The target is an ankyrin repeat domain-containing protein from Janthinobacterium, and the binder is a nanobody.

Target sequence, numbered sequentially along the chain: MFALHAAIEQMDIKAARSLLEQGANVNARDPEVGMATALHIAVDIECEDACRRYDSGDADASPVPALTKLLLDFCADPSVPDAGGKTPRDWAVERNHFQAMTLFDSQR
Starting nanobody, also numbered sequentially: EVQLQASGGGLVQAGGSLRLSCAASGRISSNYIMAWFRQAPGKEREFVTAIDTSDGRTSYTDSVKGRFTISRDNAKNTVYLEMNSLKPEDTAVYYCATIYGRRKYISARSSTYDYWGQGTQVTVSS

Structures and outcomes alike are computed, not measured: each call on binding is a prediction that rests on scoring a modelled interface.

## Mutant 1: positions 103 and 105

Q: Take the starting design, the best design so far, and make two mutations in the CDR3 loop: R to K at position 103 and Y to I at position 105. How does this double substitution alter the predicted interaction between binder and target?

A: The interaction is predicted to be greatly diminished, so the starting design stays the best. Before the change, the binder's Y105 hydrogen-bonds to the target's E9 and packs against E9, V33, I41, D44 and W91, while R103 packs on I45 and sits near the like-charged R52. The mutant settles into no clear placement, so its new contacts can't be read. Isoleucine has neither the aromatic ring nor the hydroxyl of tyrosine, which may be the larger loss, but the two mutations are not separated here.

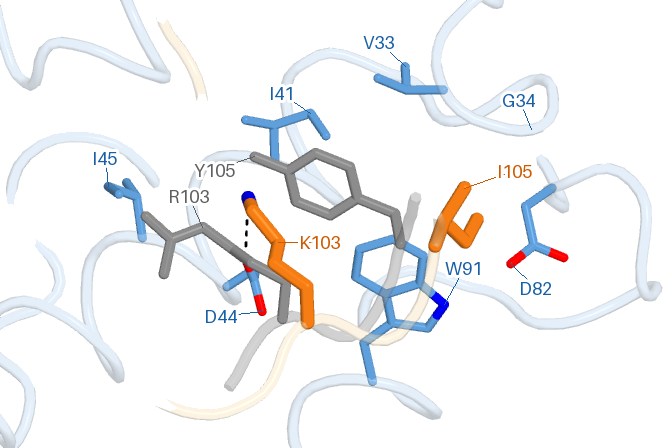
Close-up of R to K at position 103 and Y to I at position 105, with the old side chains in gray, the new ones in orange and target residues including I41, D44, I45 and W91 in blue. Each close-up shows one of several predicted models, with close polar atoms joined by dashes; only those that persist from model to model count as bonds in the text.

## Mutant 2: position 100

Q: Now a single mutation in CDR3, Y to K at position 100. Does it compromise binding?

A: It doesn't; the prediction is that it strengthens it, and this mutant becomes the best design so far. The binder's Y100 packs on the target's R52. K100 gives that up and makes only a marginal contact with E48, and R103 no longer sits close to the like-charged R52. The new contact is thin, but a positive side chain plausibly suits a spot beside an acidic residue.

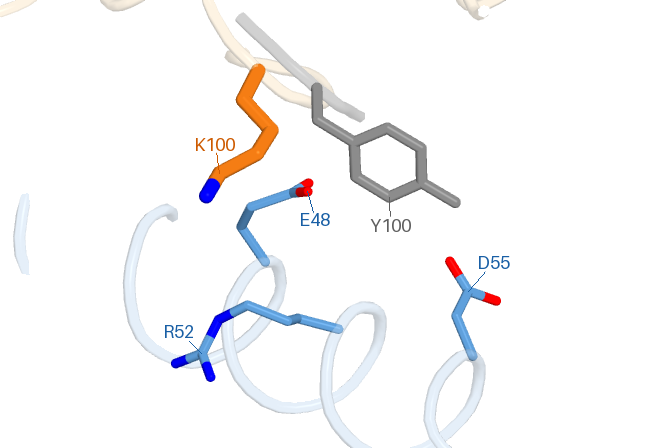
Close-up of Y to K at position 100, with the target's E48, R52 and D55.

## Mutant 3: positions 101, 104 and 112

Q: Keep K100 and add three CDR3 mutations: G to H at position 101, K to M at position 104 and T to V at position 112. Up, down or flat: predicted binding?

A: Up, and the triple mutant is carried forward. H101 now hydrogen-bonds to the target's E48 and D55 and packs on E48 and C51, where G101 only grazed E48. M104 loses lysine's salt bridge with E94 but keeps the backbone hydrogen bond to D44 and packs on D44, W91, E94 and R95. V112 loses threonine's hydrogen bond to E9.

The whole pose shifts too: K100 gains a salt bridge with D55 and R102 gains one with E94, while A108 loses its backbone hydrogen bond with E32. A likely reason for the gain is the new set of polar and charged contacts with acidic residues, though no single mutation can claim it.

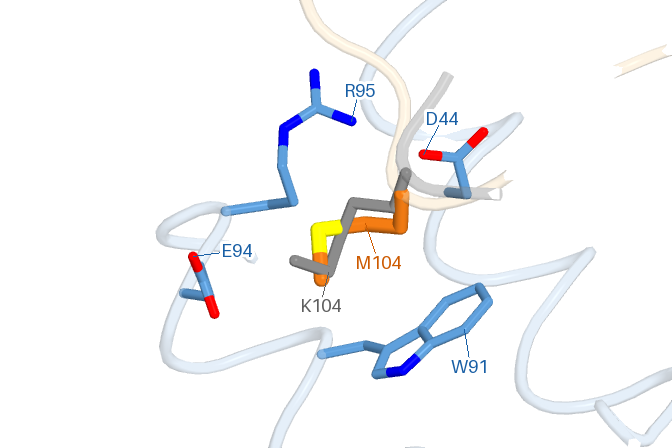
Close-up of K to M at position 104, with the target's D44, W91, E94 and R95.

## Mutant 4: position 105

Q: What does Y to F at position 105, alone, do to the predicted interaction?

A: It is diminished, and by a large margin; the best design so far stands. F105 packs on the same target residues as Y105 did: E9, V33, I41, D44 and W91. What disappears is the hydrogen bond to E9. Phenylalanine is tyrosine without its hydroxyl, so the loss probably comes from that missing polar group.

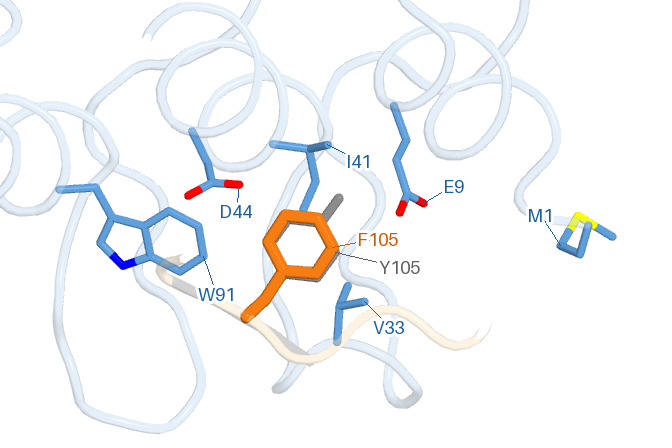
Close-up of Y to F at position 105, with target residues including E9, D44 and W91.

## Mutant 5: positions 105 and 111

Q: Suppose Y to F at position 105 comes with S to G at position 111, also in CDR3. Is predicted binding compromised?

A: Yes, heavily, and the pair is not kept. F105 again keeps the packing and loses the hydrogen bond to E9. G111 only brushes R52, where S111 had no steady contact. Elsewhere, H101 loses its hydrogen bond to E48 and its packing there. The missing hydroxyl at 105 is again the likely problem, since that mutation alone is also predicted to be costly.

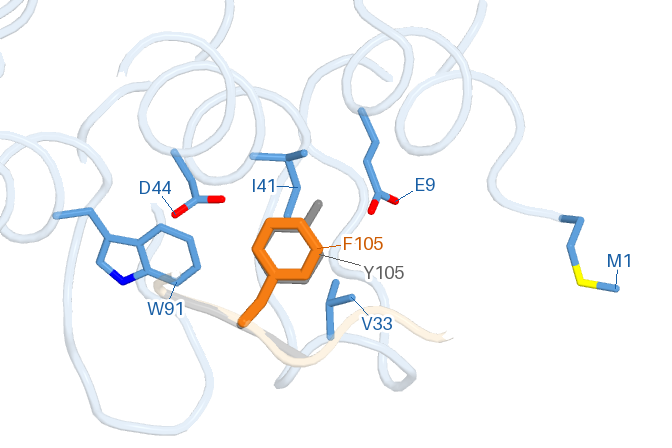
Close-up of Y to F at position 105 in the double mutant, with target residues including E9, V33, I41 and W91.

## Mutant 6: positions 102, 104 and 109

Q: Three CDR3 mutations at once: R to N at position 102, M back to K at position 104, and R to L at position 109. Predicted binding: up, down or flat?

A: Down, far down, so nothing is carried forward. In the best design so far, R102 forms a salt bridge with the target's E94, R109 forms one with E9, and M104 packs across D44, W91, E94 and R95. The mutant gives no dependable pose to compare. Asparagine and leucine carry no charge, so neither can replace an arginine's salt bridge; that may explain the drop, but the share of each mutation is unknown.

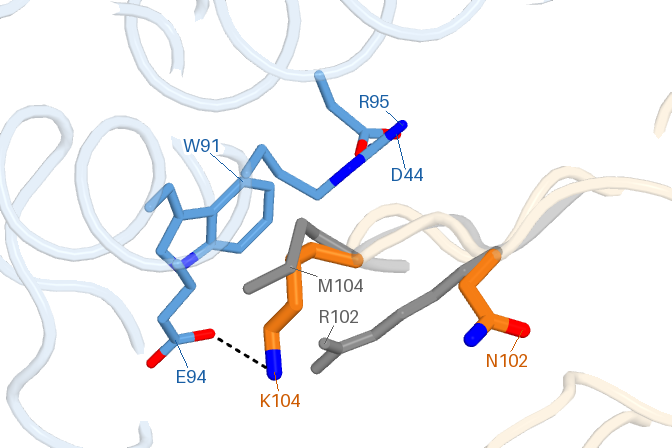
Close-up of R to N at position 102 and M to K at position 104, with the target's D44, W91, E94 and R95.

## Mutant 7: positions 102, 103 and 109

Q: Try R to K at position 102, R to I at position 103 and R to P at position 109. How is the interaction predicted to change?

A: It is greatly diminished, and the best design so far is unchanged. Its R103 forms a salt bridge with the target's D44 and packs on D44 and E48, and its R109 pairs with E9. The mutant's placement is too uncertain to read. K102 keeps its positive charge, but I103 and P109 do not, so two salt bridges lose their charged partner, a plausible cause of the drop.

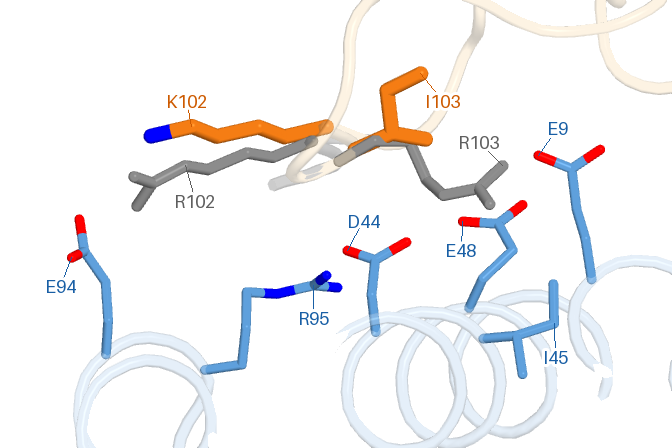
Close-up of R to K at position 102 and R to I at position 103, laid onto the earlier design's pose, with target residues including D44, E48 and E94.

## Mutant 8: positions 108 and 111

Q: Two small CDR3 residues become smaller still: A to G at position 108 and S to G at position 111. Does this compromise predicted binding?

A: No; binding is predicted to improve, and both glycines are carried forward. Neither position holds a steady contact with the target, before or after. The only listed change is that R109 stops packing on E9 while keeping its salt bridge there. The contacts don't explain the gain, and the two mutations can't be told apart.

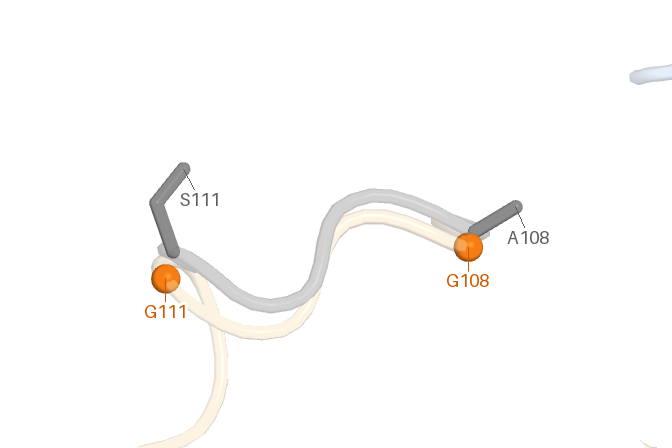
Close-up of A to G at position 108 and S to G at position 111, with no target residue close enough to be drawn.

## Mutant 9: positions 102, 105 and 114

Q: Swap in three hydrophobic CDR3 side chains: R to F at position 102, Y to V at position 105 and D to L at position 114. Up, down or flat?

A: Down by a wide margin, as predicted, and the mutant is dropped. F102 keeps its backbone hydrogen bond to the target's R95 and packs on R95, but loses the salt bridge with E94. V105 still packs on V33, I41 and W91, without the hydrogen bond to E9. L114 packs on R52 in place of a salt bridge. R103 gains a salt bridge with E9, apparently not enough to make up for the polar and charged contacts lost.

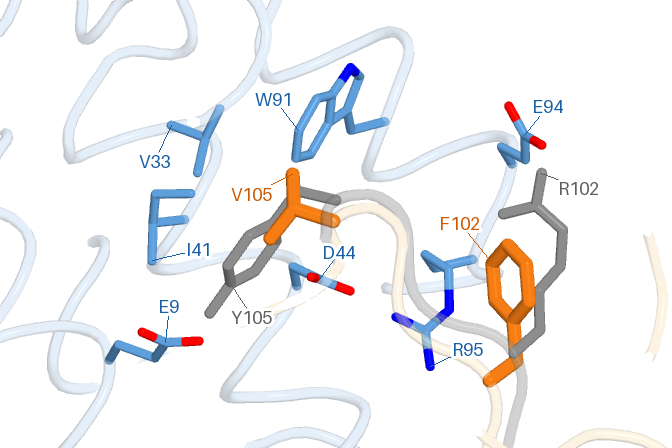
Close-up of R to F at position 102 and Y to V at position 105, with target residues including E9, W91, E94 and R95.

## Mutant 10: positions 102 and 105

Q: What happens to the predicted interaction with R to L at position 102 and Y to A at position 105?

A: It is strongly diminished, and the best design so far holds. L102 keeps the backbone hydrogen bond to the target's R95 and packs there, but has no charge to pair with E94. A105 packs only on W91, with a backbone hydrogen bond to D44. Alanine is probably too small to fill tyrosine's place, though the lost charge at 102 may matter as well.

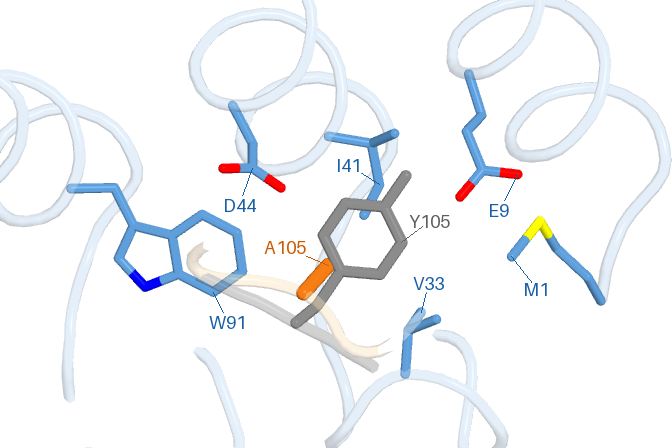
Close-up of Y to A at position 105, with target residues including E9, I41, D44 and W91.

## Mutant 11: positions 101, 105 and 109

Q: Consider H to L at position 101, Y to I at position 105 and R to N at position 109. Is binding predicted to be compromised?

A: Yes, badly, and none of the three is kept. They replace H101, which hydrogen-bonds to the target's E48 and D55; Y105, with its bond to E9 and broad packing; and R109, with its salt bridge to E9. No trustworthy pose emerges. Leucine and isoleucine can't supply the side-chain hydrogen bonds, and asparagine lacks the charge, which fits the fall without dividing the blame.

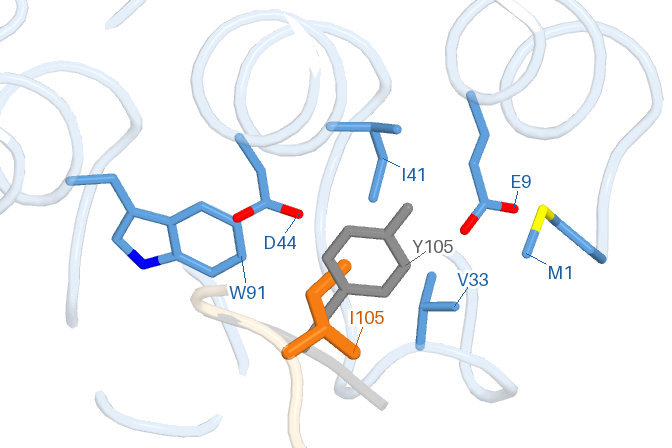
Close-up of Y to I at position 105, with target residues including E9, V33, I41 and W91.

## Mutant 12: positions 100, 106 and 114

Q: K to L at position 100, I to P at position 106 and D to W at position 114: where does predicted binding go?

A: Down, and far. The best design so far keeps K100, in a salt bridge with the target's D55, and D114, in one with R52; its I106 only grazes V33. The mutant's pose is unresolved. Leucine and tryptophan are uncharged, so both salt bridges lose a partner, a likely contributor, while proline's part can't be judged.

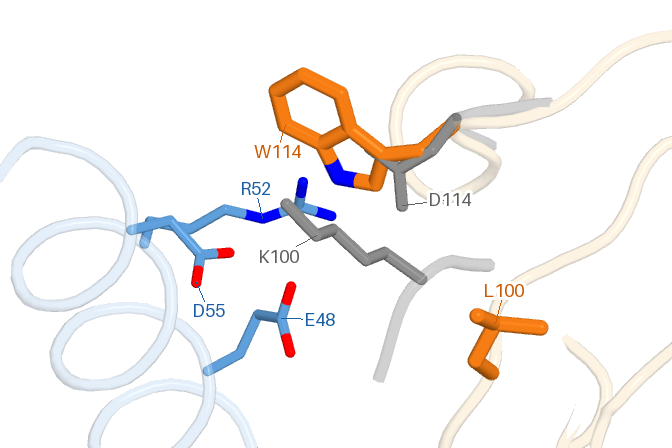
Close-up of K to L at position 100 and D to W at position 114, laid onto the earlier design's pose, with the target's E48, R52 and D55.

## Mutant 13: positions 102, 105 and 107

Q: With R to D at position 102, Y to H at position 105 and S to N at position 107, how does the predicted interaction change?

A: It is much diminished, and the mutant is set aside. Until now, R102 pairs with the target's E94, while Y105 and S107 both hydrogen-bond to E9. No settled arrangement replaces these. Aspartate at 102 puts a negative charge where a positive one met an acidic residue, so repulsion is a reasonable suspect, alongside the changes at 105 and 107.

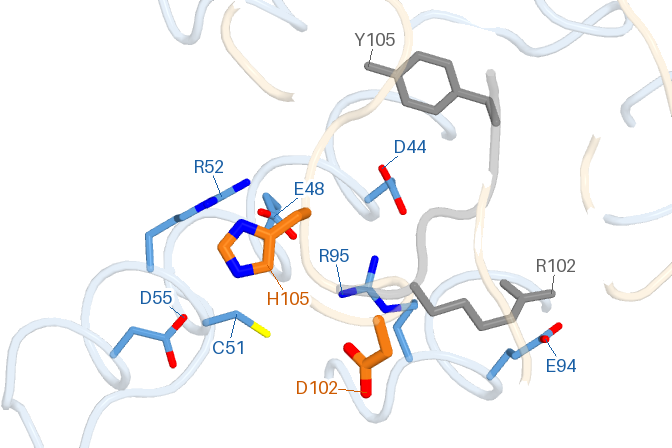
Close-up of R to D at position 102 and Y to H at position 105, laid onto the earlier design's pose, with target residues including D44, E48, E94 and R95.

## Mutant 14: positions 105 and 109

Q: Does the pair Y to R at position 105 and R to N at position 109 compromise predicted binding?

A: Yes, by a large margin, and the best design so far remains. Y105 brings its hydrogen bond to the target's E9 and its packing on V33, I41 and W91; R109 brings a salt bridge with E9. The model finds no reliable placement for the mutant. Arginine adds charge at 105 but loses the aromatic ring, and N109 can't form the salt bridge; either could be behind the drop.

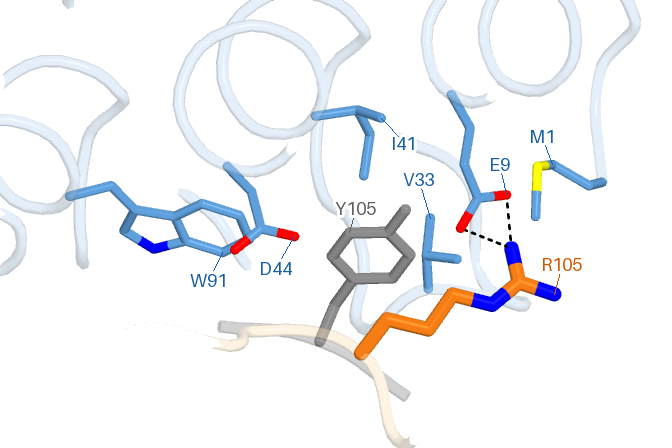
Close-up of Y to R at position 105, with target residues including E9, V33, D44 and W91.

## Mutant 15: positions 28, 52 and 105

Q: Step outside CDR3 for two mutations, I to T at position 28 in CDR1 and D to S at position 52 in CDR2, and add Y to F at position 105. Up, down or flat?

A: Flat: predicted binding is about the same, so the best design so far is not replaced. Positions 28 and 52 have no steady contact with the target before or after. F105 keeps the old packing and adds I45, but loses the hydrogen bond to E9. R103 loses its salt bridge with D44, and R102 its backbone hydrogen bond to R95. Since Y to F alone is predicted to be costly in an earlier background, something in the other two may be offsetting it.

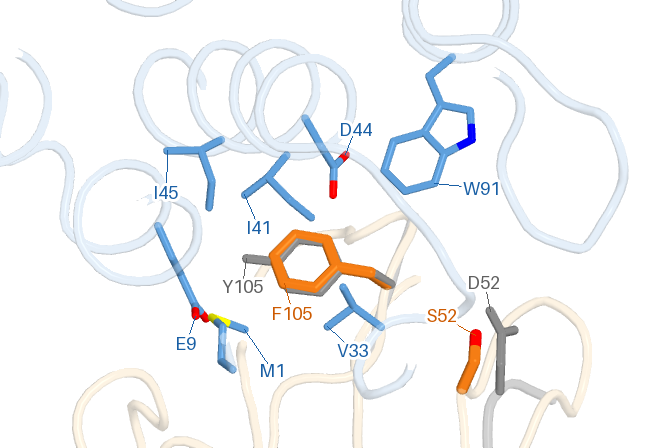
Close-up of D to S at position 52 and Y to F at position 105, with target residues including E9, D44, I45 and W91.

## Mutant 16: positions 28 and 52

Q: Now keep Y105 and make only I to T at position 28 and D to S at position 52. How is the interaction altered?

A: It is predicted to be enhanced, and this pair is carried forward. T28 and S52 still have no steady contact with the target. R102 now packs on R95 despite the like charge, and R103 stops packing on D44 but is no longer close to R95. These small shifts don't really explain the gain, and the two mutations aren't separated. Beside the previous mutant, the result does fit a cost for losing tyrosine's hydroxyl at 105.

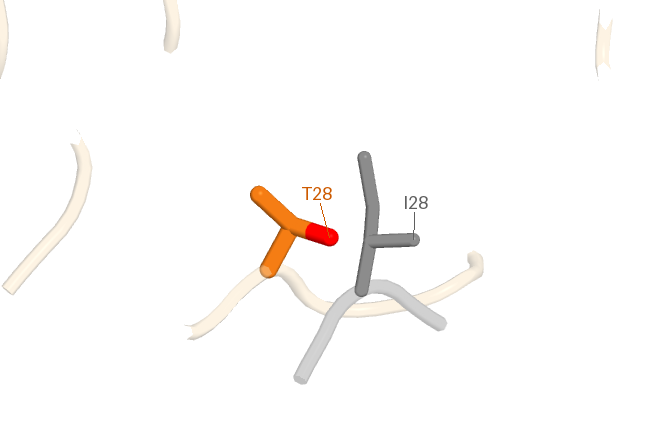
Close-up of I to T at position 28, with no target residue close enough to be drawn.

## Mutant 17: positions 103, 107 and 114

Q: Back in CDR3, try R to N at position 103, S to K at position 107 and D to Y at position 114. Is predicted binding compromised?

A: Yes, severely, and the mutant goes no further. R103 holds a salt bridge with the target's D44, S107 a hydrogen bond to E9, and D114 a salt bridge with R52. The mutant has no well-defined pose. Asparagine and tyrosine lack the charges for those two salt bridges, a likely part of the trouble, while the effect of K107 stays open.

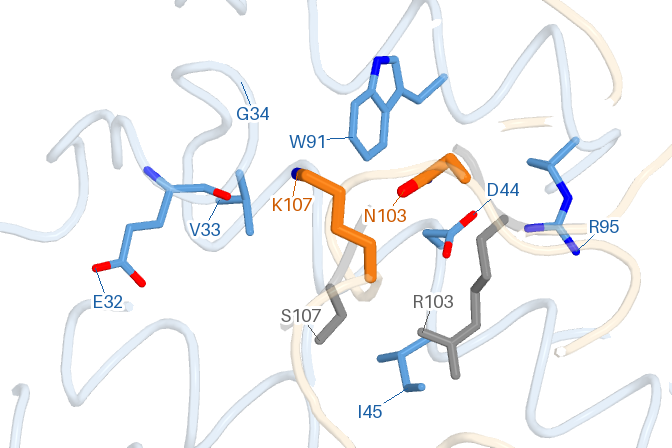
Close-up of R to N at position 103 and S to K at position 107, laid onto the earlier design's pose, with target residues including E32, D44, I45 and W91.

## Mutant 18: position 103

Q: One mutation alone, R to P at position 103: up, down or flat?

A: Down, and by a lot, in the prediction; the best design so far keeps its arginine. R103 forms a salt bridge with the target's D44 and packs on E48, tolerating the nearby like charge of R52. With proline, the model no longer commits to a pose. Proline is uncharged and can't make that salt bridge, which probably accounts for at least part of the loss.

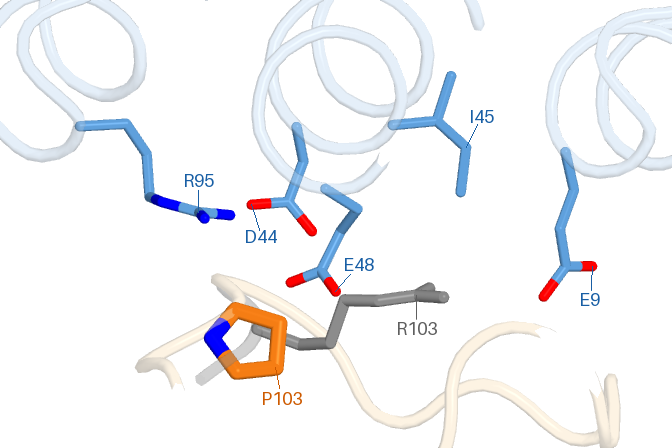
Close-up of R to P at position 103, with the target's E9, D44, I45, E48 and R95.

## The best design overall

The best design is mutant 16, which carries every mutation kept along the way and is predicted to bind far better than the starting nanobody.

Final nanobody: EVQLQASGGGLVQAGGSLRLSCAASGRTSSNYIMAWFRQAPGKEREFVTAISTSDGRTSYTDSVKGRFTISRDNAKNTVYLEMNSLKPEDTAVYYCATIKHRRMYISGRSGVYDYWGQGTQVTVSS

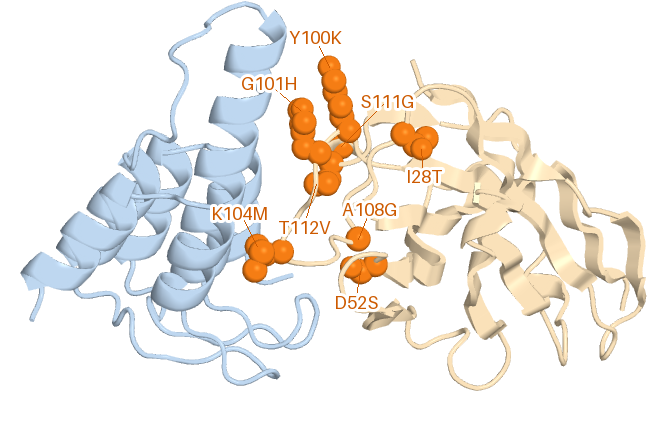
The whole final complex, with the target in pale blue, the binder in pale orange and the side chains that differ from the start as orange spheres.

## What this target wants from a binder

The modelled interface is carried by CDR3, facing a target surface rich in acidic residues. The predictions favor tyrosine at 105, where an aromatic ring packs among V33, I41 and W91 and a hydroxyl accompanies the bond to E9. Phenylalanine alone is costly there, and I, V, A, H and R all appear in mutants that fall far.

They favor positive charge around it. Lysine at 100 helps on its own and later pairs with D55. Arginine at 103 pairs with D44, and proline alone is costly there. Arginines at 102 and 109 pair with E94 and E9; every mutant that replaces them falls far, though always with other mutations present. D114, facing R52, is the negative counterpart, with the same doubt.

H101 and M104 arrive together in a gain, so polar contact with E48 and D55 and packing near W91 look useful, without proof for either alone. Glycines at 108 and 111, and T28 with S52, help as pairs for reasons the contacts don't show. What the predictions advise against is trading the charged CDR3 residues for uncharged or oppositely charged ones, or giving up the tyrosine at 105.